Scientist: Which surface of the target does this nanobody cover? The target is a bacterial carboxymuconolactone decarboxylase-like domain-containing protein.

Target sequence: MSDTPDVAYLPDIYLGIRDRYPQVADALDGLGRAGEQAGPLDEREQRLTTLGIAVGALAKGAVRSNVRKALGVGCTAEEIRHVAVLAITTAGFPSAVAAMGWIDDVLAEEA

Starting nanobody: QVQLQESGGGLVQPGGSLRLSCAASGFIFSINWMSWVRQAPEKGLEWVSTINQDGDETYYKDSVKGRFTVSRDNAKNTLYLQMNSLKPEDAAQYYCARDGLDDDDFGFGSFDLRGQGTQVTVSS

A model of the two together, with the target as the first chain:
């Protein structure tokens, strides 16, 4: 299950920024779209790549979120787990195992 | 490929109501948070409302709270916005968007607008 009060107010803060600072939110969304469109990777390739970046950064929230986004664009659980396996030799075995745990938690939640 | 198609806009008088719909395809709708945004002439995009995957958490910009209600039907891959007590300042082109927001991370940079929008006009 998601975390308690710290995680629960995250949408309010984020959406409050969109309400109070719409020009900033617009600029950030534009930057994101520009990044997605800047090269030849398709949406699946982009989602698996950003998952790998989150795994390498060992950012639990980002890993969990990118698993959901990858599922949302049709990536399979097998493909998603493979990203963490690739981290064994590039980010280290303890970090890869931690990421595998976060990945498995989300895959179980979305099953 | 991702497709979002908005409908339900129209001309209403102040105080009137409209119900907007957004038909989604090309992605797994039920796993995504979804948002409504709007754009008046010569203005930037303005966030209006957001709804989580299951529809049990809804969020609204302050100026529409109590007047607008966002909802979704995951079986029909459809997002809705019920707009009541419409005011002239609500007149805009309305778009639905796939939102990168979820319970674990912020969604900046992943706000995905694909439709042509639907026009809401409020005039006496």
């Amino acid at each position: 299950m998601s975390d308690t009060p710290d995680v629960a107010y995250l949408p309010d803060i984020y959406l409050g920024i969109r309400d109070r600072y719409p020009q900033v939110a617009d600029a950030l969304d534009g930057l994101g779209r520009a990044g997605e469109q800047a090269g030849p990777l398709d949406e699946r390739e982009q989602r698996l790549t950003t998952l790998g970046i989150a795994v390498g950064a060992l950012a639990k929230g980002a890993v969990r979120s990118n698993v959901r986004k990858a599922l949302g664009v049709g990536c399979t659980a097998e493909e998603i787990r493979h990203v963490a396996v690739l981290a064994i030799t590039t980010a280290g075995f303890p970090s890869a195992v931690a990421a595998m745990g976060w990945i498995d938690d989300v895959l179980a939640e979305e099953a | 490929q991702v497709q979002l198609q908005e409908s339900g806009g129209g001309l209403v008088q102040p105080g009137g109501s409209l119900r907007l719909s957004c038909a989604a395809s090309g992605f797994i709708f039920s796993i995504n948070w979804m948002s409504w945004v709007r754009q008046a002439p010569e203005k930037g995009l303005e966030w209006v409302s957001t709804i989580n995957q299951d529809g049990d958490e809804t969020y609204y910009k302050d100026s529409v709270k109590g007047r607008f209600t966002v909802s979704r039907d995951n079986a029909k891959n459809t997002l809705y916005l019920q707009m009541n007590s419409l005011k002239p300042e609500d007149a805009a082109q309305y778009y639905c968007a796939r939102d990168g927001l979820d319970d674990d991370d912020f969604g900046f940079g992943s706000f995905d607008l694909r439709g042509q929008g639907t026009q809401v006009t409020v005039s006496s």

Colleague: A helical face, where the target's Leu10, Pro11, Tyr14, Leu15 and Leu28 offer hydrophobic surface and its Arg64, Arg68 and Lys69 form a basic patch. The binder meets it mainly through CDR3. Numbering runs sequentially along each chain, without an antibody scheme. Every structure and outcome here is computed, and nothing rests on measurement.

Scientist: Will the target be bound less tightly after R98K and F108W in CDR3?

Colleague: No, about equally tightly by prediction, so the start remains the incumbent, our best so far. Binder Phe108 touches target Tyr14 and Leu28, whereas tryptophan reaches Ile17, Arg18, Ala25 and Leu28 and hydrogen-bonds to Asp29. But binder Lys98 lacks the arginine's salt bridge to target Glu43, so the swaps may cancel.

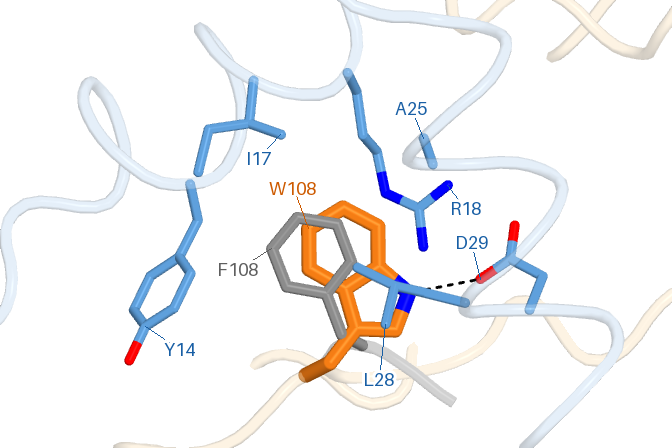
F108W, with the old side chain gray, the new one orange, and target Tyr14, Ile17, Arg18, Ala25, Leu28 and Asp29 blue. Throughout, dashed lines are the polar contacts of just the one model drawn; the text follows the consensus of the predictions, so the two can differ.

Scientist: Judge the mutant pairing F108W with F111I: does binding drop?

Colleague: No, predicted binding climbs, and both swaps carry forward. Binder Trp108 again spreads its larger ring over the target and bonds to its Asp29, this time with binder Arg98 intact. Binder Ile111 keeps the phenylalanine's contact with target Arg18 but no longer rests against Asp29. This mutant can't divide the credit.

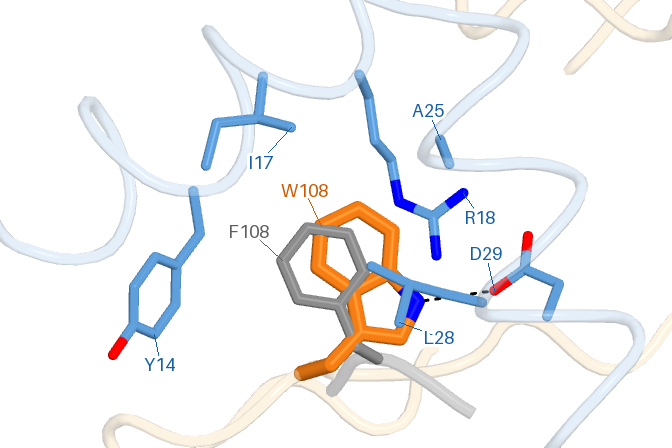
F108W among target Tyr14, Ile17, Arg18, Ala25, Leu28 and Asp29.

Scientist: Do L101F and S110G, also in CDR3, enhance affinity over the incumbent?

Colleague: Yes, predicted affinity is enhanced, and both stay. Binder Leu101 touches target Leu15, while phenylalanine lies against Leu10, Pro11 and Tyr14. Binder Ser110 only grazes the surface, but glycine makes a backbone hydrogen bond to target Tyr14. The broader ring, the more flexible backbone or both could be responsible.

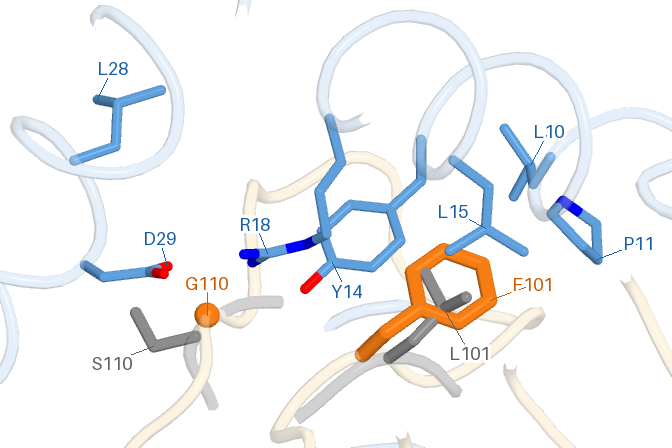
L101F and S110G with target Leu10, Pro11, Tyr14, Leu15 and Arg18.

Scientist: If the mutant with D105F and W108T were made, would it lose grip?

Colleague: Yes, its modelled grip would loosen greatly. Binder residue 105 leaves target Gly61, Ala62 and Ser65 for Leu10, and binder Thr108 keeps no lasting contact. Threonine is probably too small to fill the tryptophan's space, though either swap may contribute.

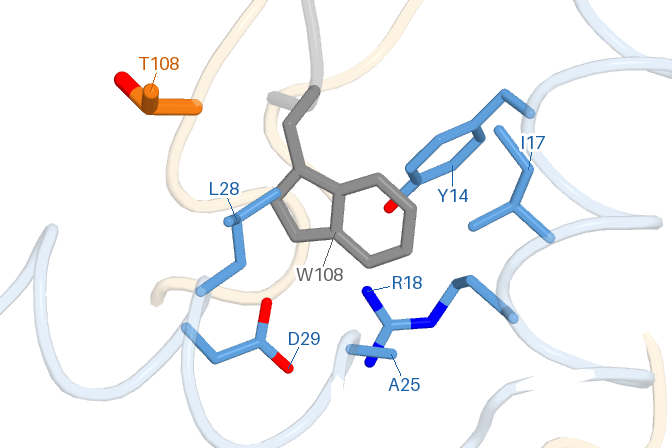
W108T with target Tyr14, Ile17, Arg18, Ala25, Leu28 and Asp29.

Scientist: Will the target be bound less tightly after F101M and I111Y?

Colleague: Yes, less tightly, the predictions say. Binder Met101 trades target Leu10 for Leu15. Binder Tyr111 gains a hydrogen bond to target Arg18 but loses the backbone bond to Asp29. Losing that bond, or replacing a rigid ring with flexible methionine, may be the cost.

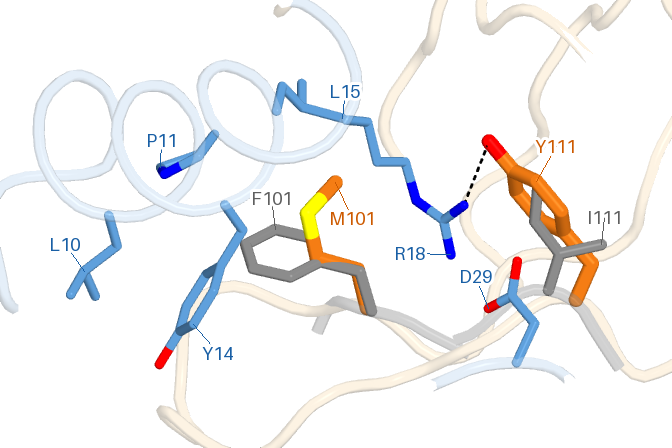
F101M and I111Y near target Leu10, Pro11, Tyr14, Leu15, Arg18 and Asp29.

Scientist: Judge F106V with W108F: does binding drop?

Colleague: Yes, computed binding drops. Binder Val106 keeps target Leu10 and adds Tyr14, but binder Phe108 merely brushes target Leu28 and cannot donate a hydrogen bond to Asp29. Binder Gly110 also loses its bond to target Tyr14. The smaller ring at 108 seems the likelier cause.

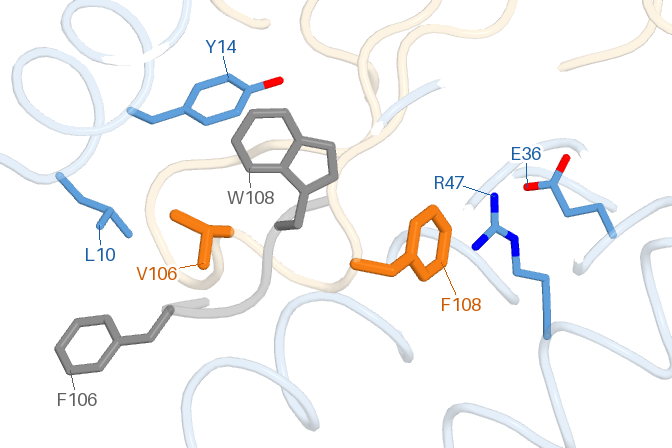
W108F and F106V, the old binder overlaid on the new pose, with target Leu10, Tyr14, Glu36 and Arg47.

Scientist: Does the mutant with Y59R and F106L show enhanced affinity?

Colleague: No, predicted affinity is comparable, and the incumbent stays. In the binder's CDR2, Tyr59 touches target Pro11 and Leu15, while arginine touches Tyr9 and Leu15 and forms a salt bridge with Asp12, perhaps an even trade. Binder Leu106 meets target Leu10 as phenylalanine does.

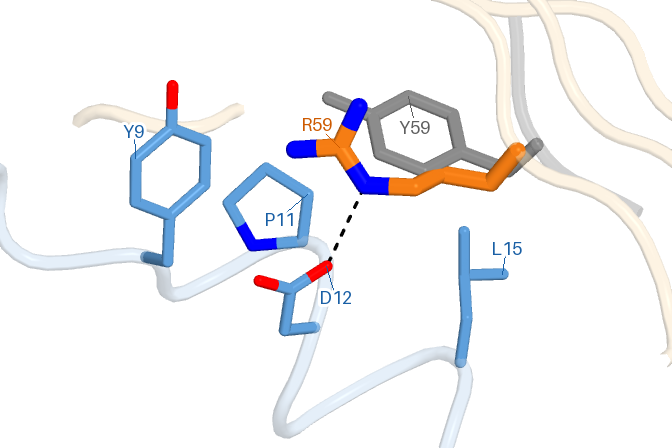
Y59R beside target Tyr9, Pro11, Asp12 and Leu15.

Scientist: Would a mutant with W108L alone lose grip?

Colleague: Yes, its grip is expected to loosen. Of the tryptophan's target partners, leucine retains only Leu28, giving up Tyr14, Ile17, Arg18, Ala25 and Asp29. This swap isolates the position and suggests that hydrophobicity is insufficient without the indole's breadth or its hydrogen bond.

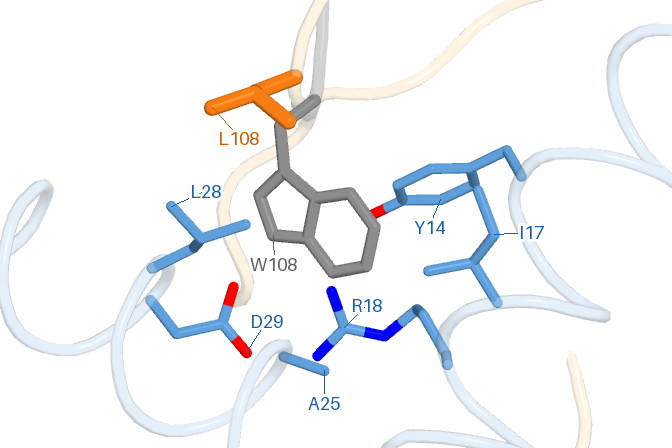
W108L among target Tyr14, Ile17, Arg18, Ala25, Leu28 and Asp29.

Scientist: Will the target be bound less tightly after G110Y and I111Q?

Colleague: No, about as tightly in the model, and neither is kept. Binder Tyr110 lies along target Leu28, Asp29 and Gly32 and hydrogen-bonds to Glu36, while binder Gly109 takes over the backbone bond to target Tyr14. Binder Gln111 adds bonds to target Arg18 and Arg33. The contacts don't explain why no gain follows.

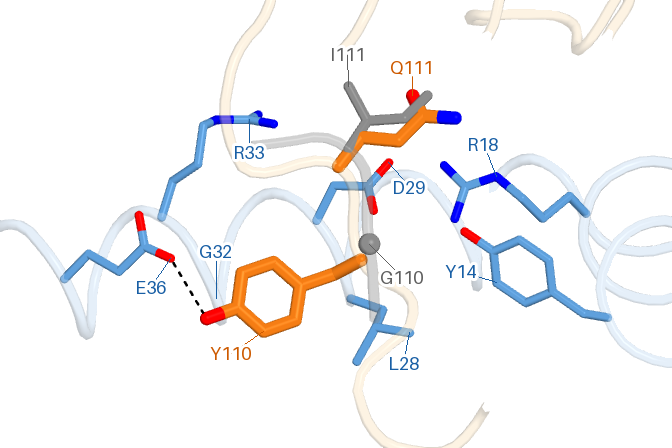
G110Y and I111Q with target Tyr14, Arg18, Leu28, Asp29, Gly32, Arg33 and Glu36.

Scientist: Judge I28T with F106V: does binding drop?

Colleague: No, predicted binding holds steady, leaving the incumbent in place. In CDR1, binder Thr28 touches target Gly72 as isoleucine does, adding a hydrogen bond to its backbone. Binder Val106 still reaches target Leu10. Its tolerance here points to W108F as the trouble in the earlier pair.

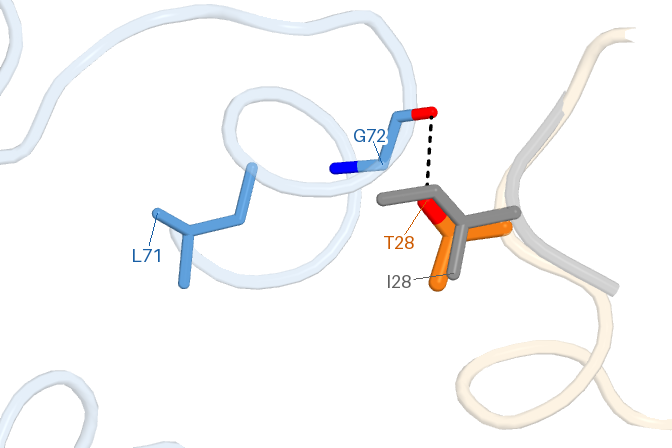
I28T beside target Leu71 and Gly72.

Scientist: Does N32F, in CDR1, enhance affinity over the incumbent?

Colleague: Yes, computed affinity is enhanced, making this the new incumbent. Binder Asn32 has no stable partner, whereas phenylalanine settles against target Lys69 and Gly72. Binder Ile28 also gains a backbone hydrogen bond to that glycine. The ring plausibly covers the lysine's hydrocarbon stem and the flat surface a glycine leaves exposed.

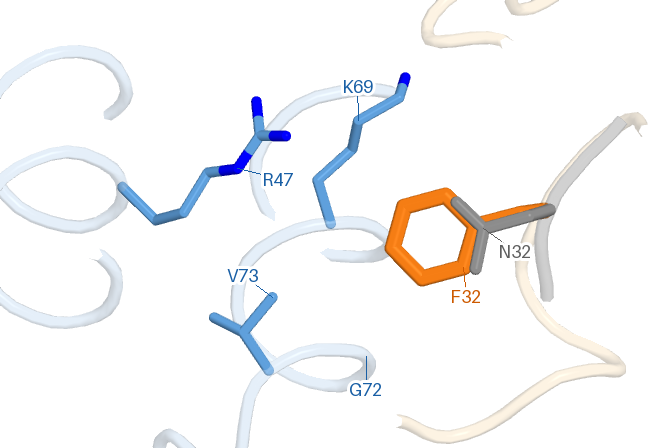
N32F with target Arg47, Lys69, Gly72 and Val73.

Scientist: If I28L and D104N were made together, would the binder lose grip?

Colleague: Yes, its predicted grip would loosen. Binder Leu28 preserves the contacts with target Gly72. In CDR3, however, binder Asp104 forms salt bridges with target Arg64 and Arg68, and neutral asparagine hardly engages the patch. The missing charge is the likely cause.

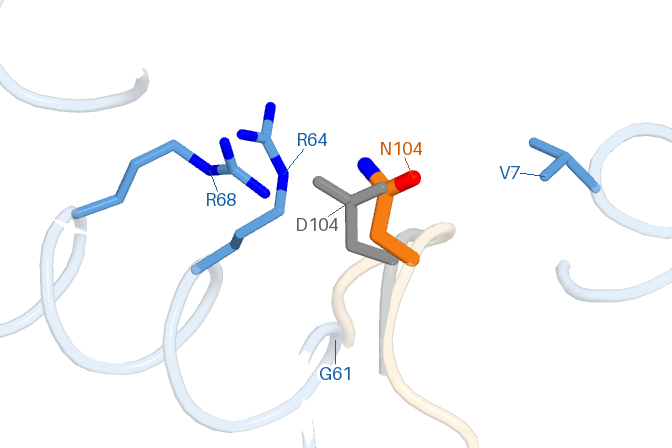
D104N near target Val7, Gly61, Arg64 and Arg68.

Scientist: Will the target be bound less tightly after I111K?

Colleague: Yes, less tightly by prediction. Binder Ile111 rests on target Arg18 and makes a backbone hydrogen bond to Asp29. Lysine loses both and puts a positive charge beside that arginine, which probably repels it. Binder Trp108 also slips off target Tyr14 and Arg18.

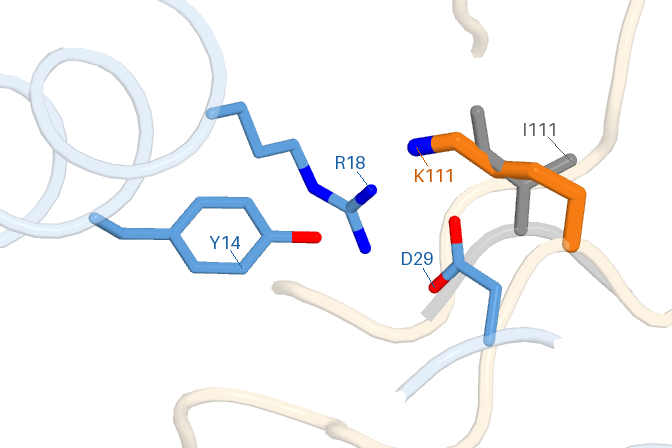
I111K beside target Tyr14, Arg18 and Asp29.

Scientist: Judge the D105E mutant: does binding drop?

Colleague: No, modelled binding holds steady, so aspartate stays. Binder Asp105 touches target Ala62 and Ser65. The longer glutamate also reaches target Gly61, hydrogen-bonds to Ser65 and pairs with Lys69. The cost of ordering and desolvating it may offset those additions.

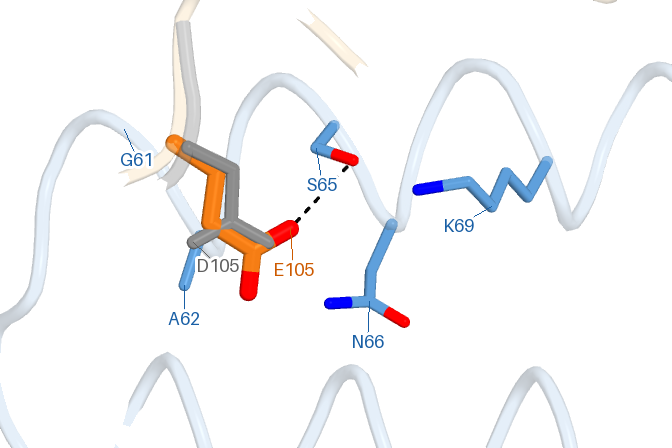
D105E among target Gly61, Ala62, Ser65, Asn66 and Lys69.

Scientist: Do F101R and D105S together enhance affinity?

Colleague: No, predicted affinity is diminished. Binder Arg101 gains a salt bridge to target Asp12 but abandons Leu10 and Pro11, and binder Ser105 leaves target Ala62 and Ser65. The whole binder shifts, pulling its Ile28 and Ile31 off target Gly72. A charge may suit the hydrophobic patch poorly, but the swaps aren't separated.

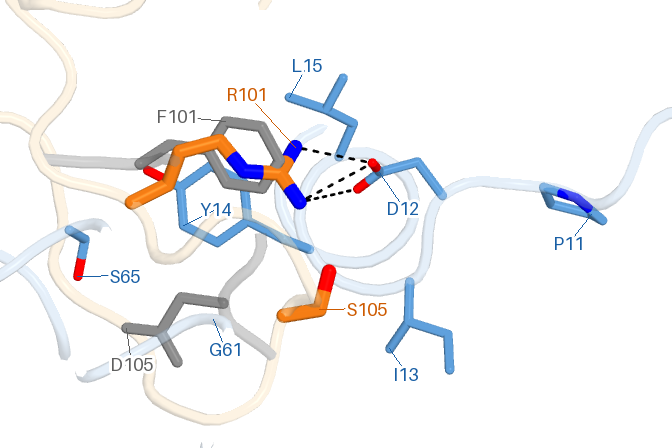
F101R and D105S with target Pro11, Asp12, Ile13, Tyr14 and Ser65.

Scientist: Would the mutant with D103V and D104R lose grip?

Colleague: Yes, its computed grip would loosen sharply. Binder Val103 keeps the aspartate's contact with target Pro11 and adds Val7. Binder Arg104 replaces the salt bridges with a positive charge near target Arg64 and Arg68. Repulsion would fit this loss exceeding that of the mutant carrying D104N.

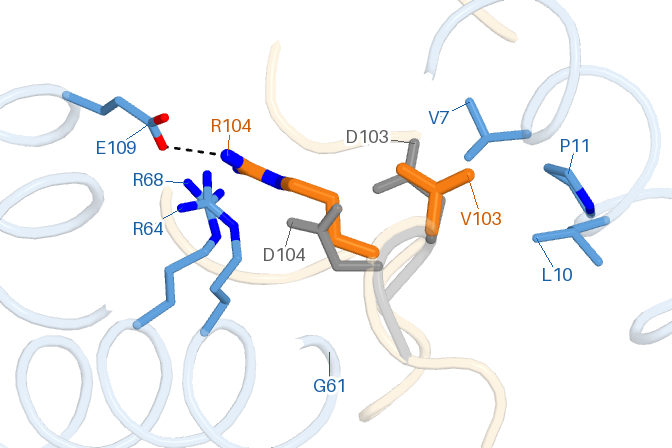
D103V and D104R near target Val7, Pro11, Gly61, Arg64 and Arg68.

Scientist: Will the target be bound less tightly after W108F alone?

Colleague: Yes, less tightly in the prediction. Phenylalanine sustains none of the tryptophan's contacts, and binder Gly110 loses its bond to target Tyr14. An aromatic ring alone seems insufficient, which supports crediting F108W with at least part of the earlier gain.

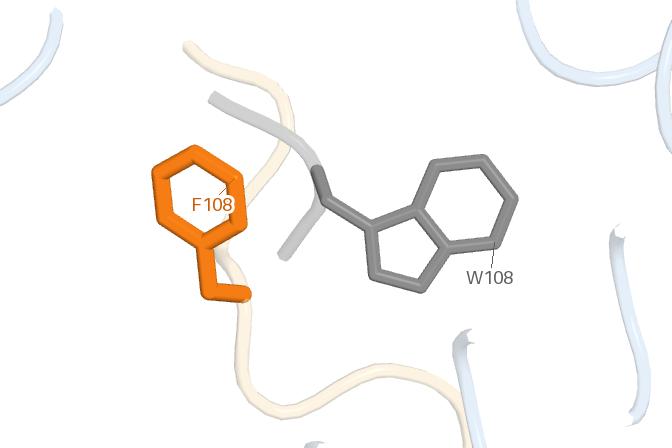
W108F, the old binder overlaid on the new pose, with no target residue close enough to draw.

Scientist: Judge the I28K mutant: does binding drop?

Colleague: No, it is predicted to hold steady, and the incumbent stays. Binder Lys28, like isoleucine, touches target Gly72 and hydrogen-bonds to it backbone to backbone, which may be why the side chain matters little.

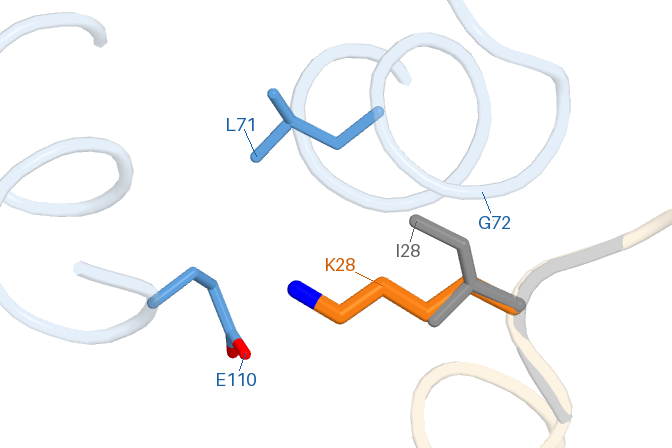
I28K near target Leu71, Gly72 and Glu110.

Scientist: Which design is best overall?

Colleague: The one carrying N32F, L101F, F108W, S110G and F111I. It is predicted to bind far better than the start, with a confidently modelled interface.

Its sequence: QVQLQESGGGLVQPGGSLRLSCAASGFIFSIFWMSWVRQAPEKGLEWVSTINQDGDETYYKDSVKGRFTVSRDNAKNTLYLQMNSLKPEDAAQYYCARDGFDDDDFGWGGIDLRGQGTQVTVSS

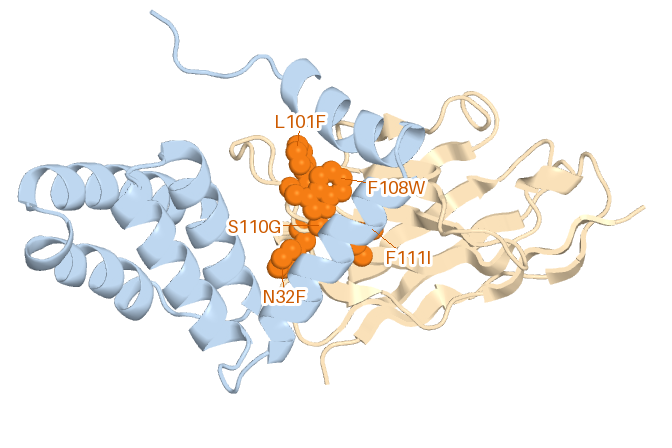
The final complex, target pale blue and binder pale orange, with side chains that differ from the start as orange spheres.

Scientist: So what does this target want from a binder?

Colleague: The predictions favor tryptophan at binder position 108, spanning target Tyr14 to Leu28 and bonding to Asp29, and phenylalanine at binder position 32, against target Lys69 and Gly72. Single swaps support both. Paired swaps suggest keeping binder Asp104 opposite target Arg64 and Arg68, and binder Phe101 on target Leu10, Pro11 and Tyr14. Binder Gly110 and Ile111 serve well, though tyrosine and glutamine together do comparably. Binder position 28 is permissive, and 106 accepts smaller hydrophobic side chains.

The predictions argue against shrinking binder Trp108, removing the negative charge at 104, or placing positive charge at 104 or 111, where the target presents arginines of its own.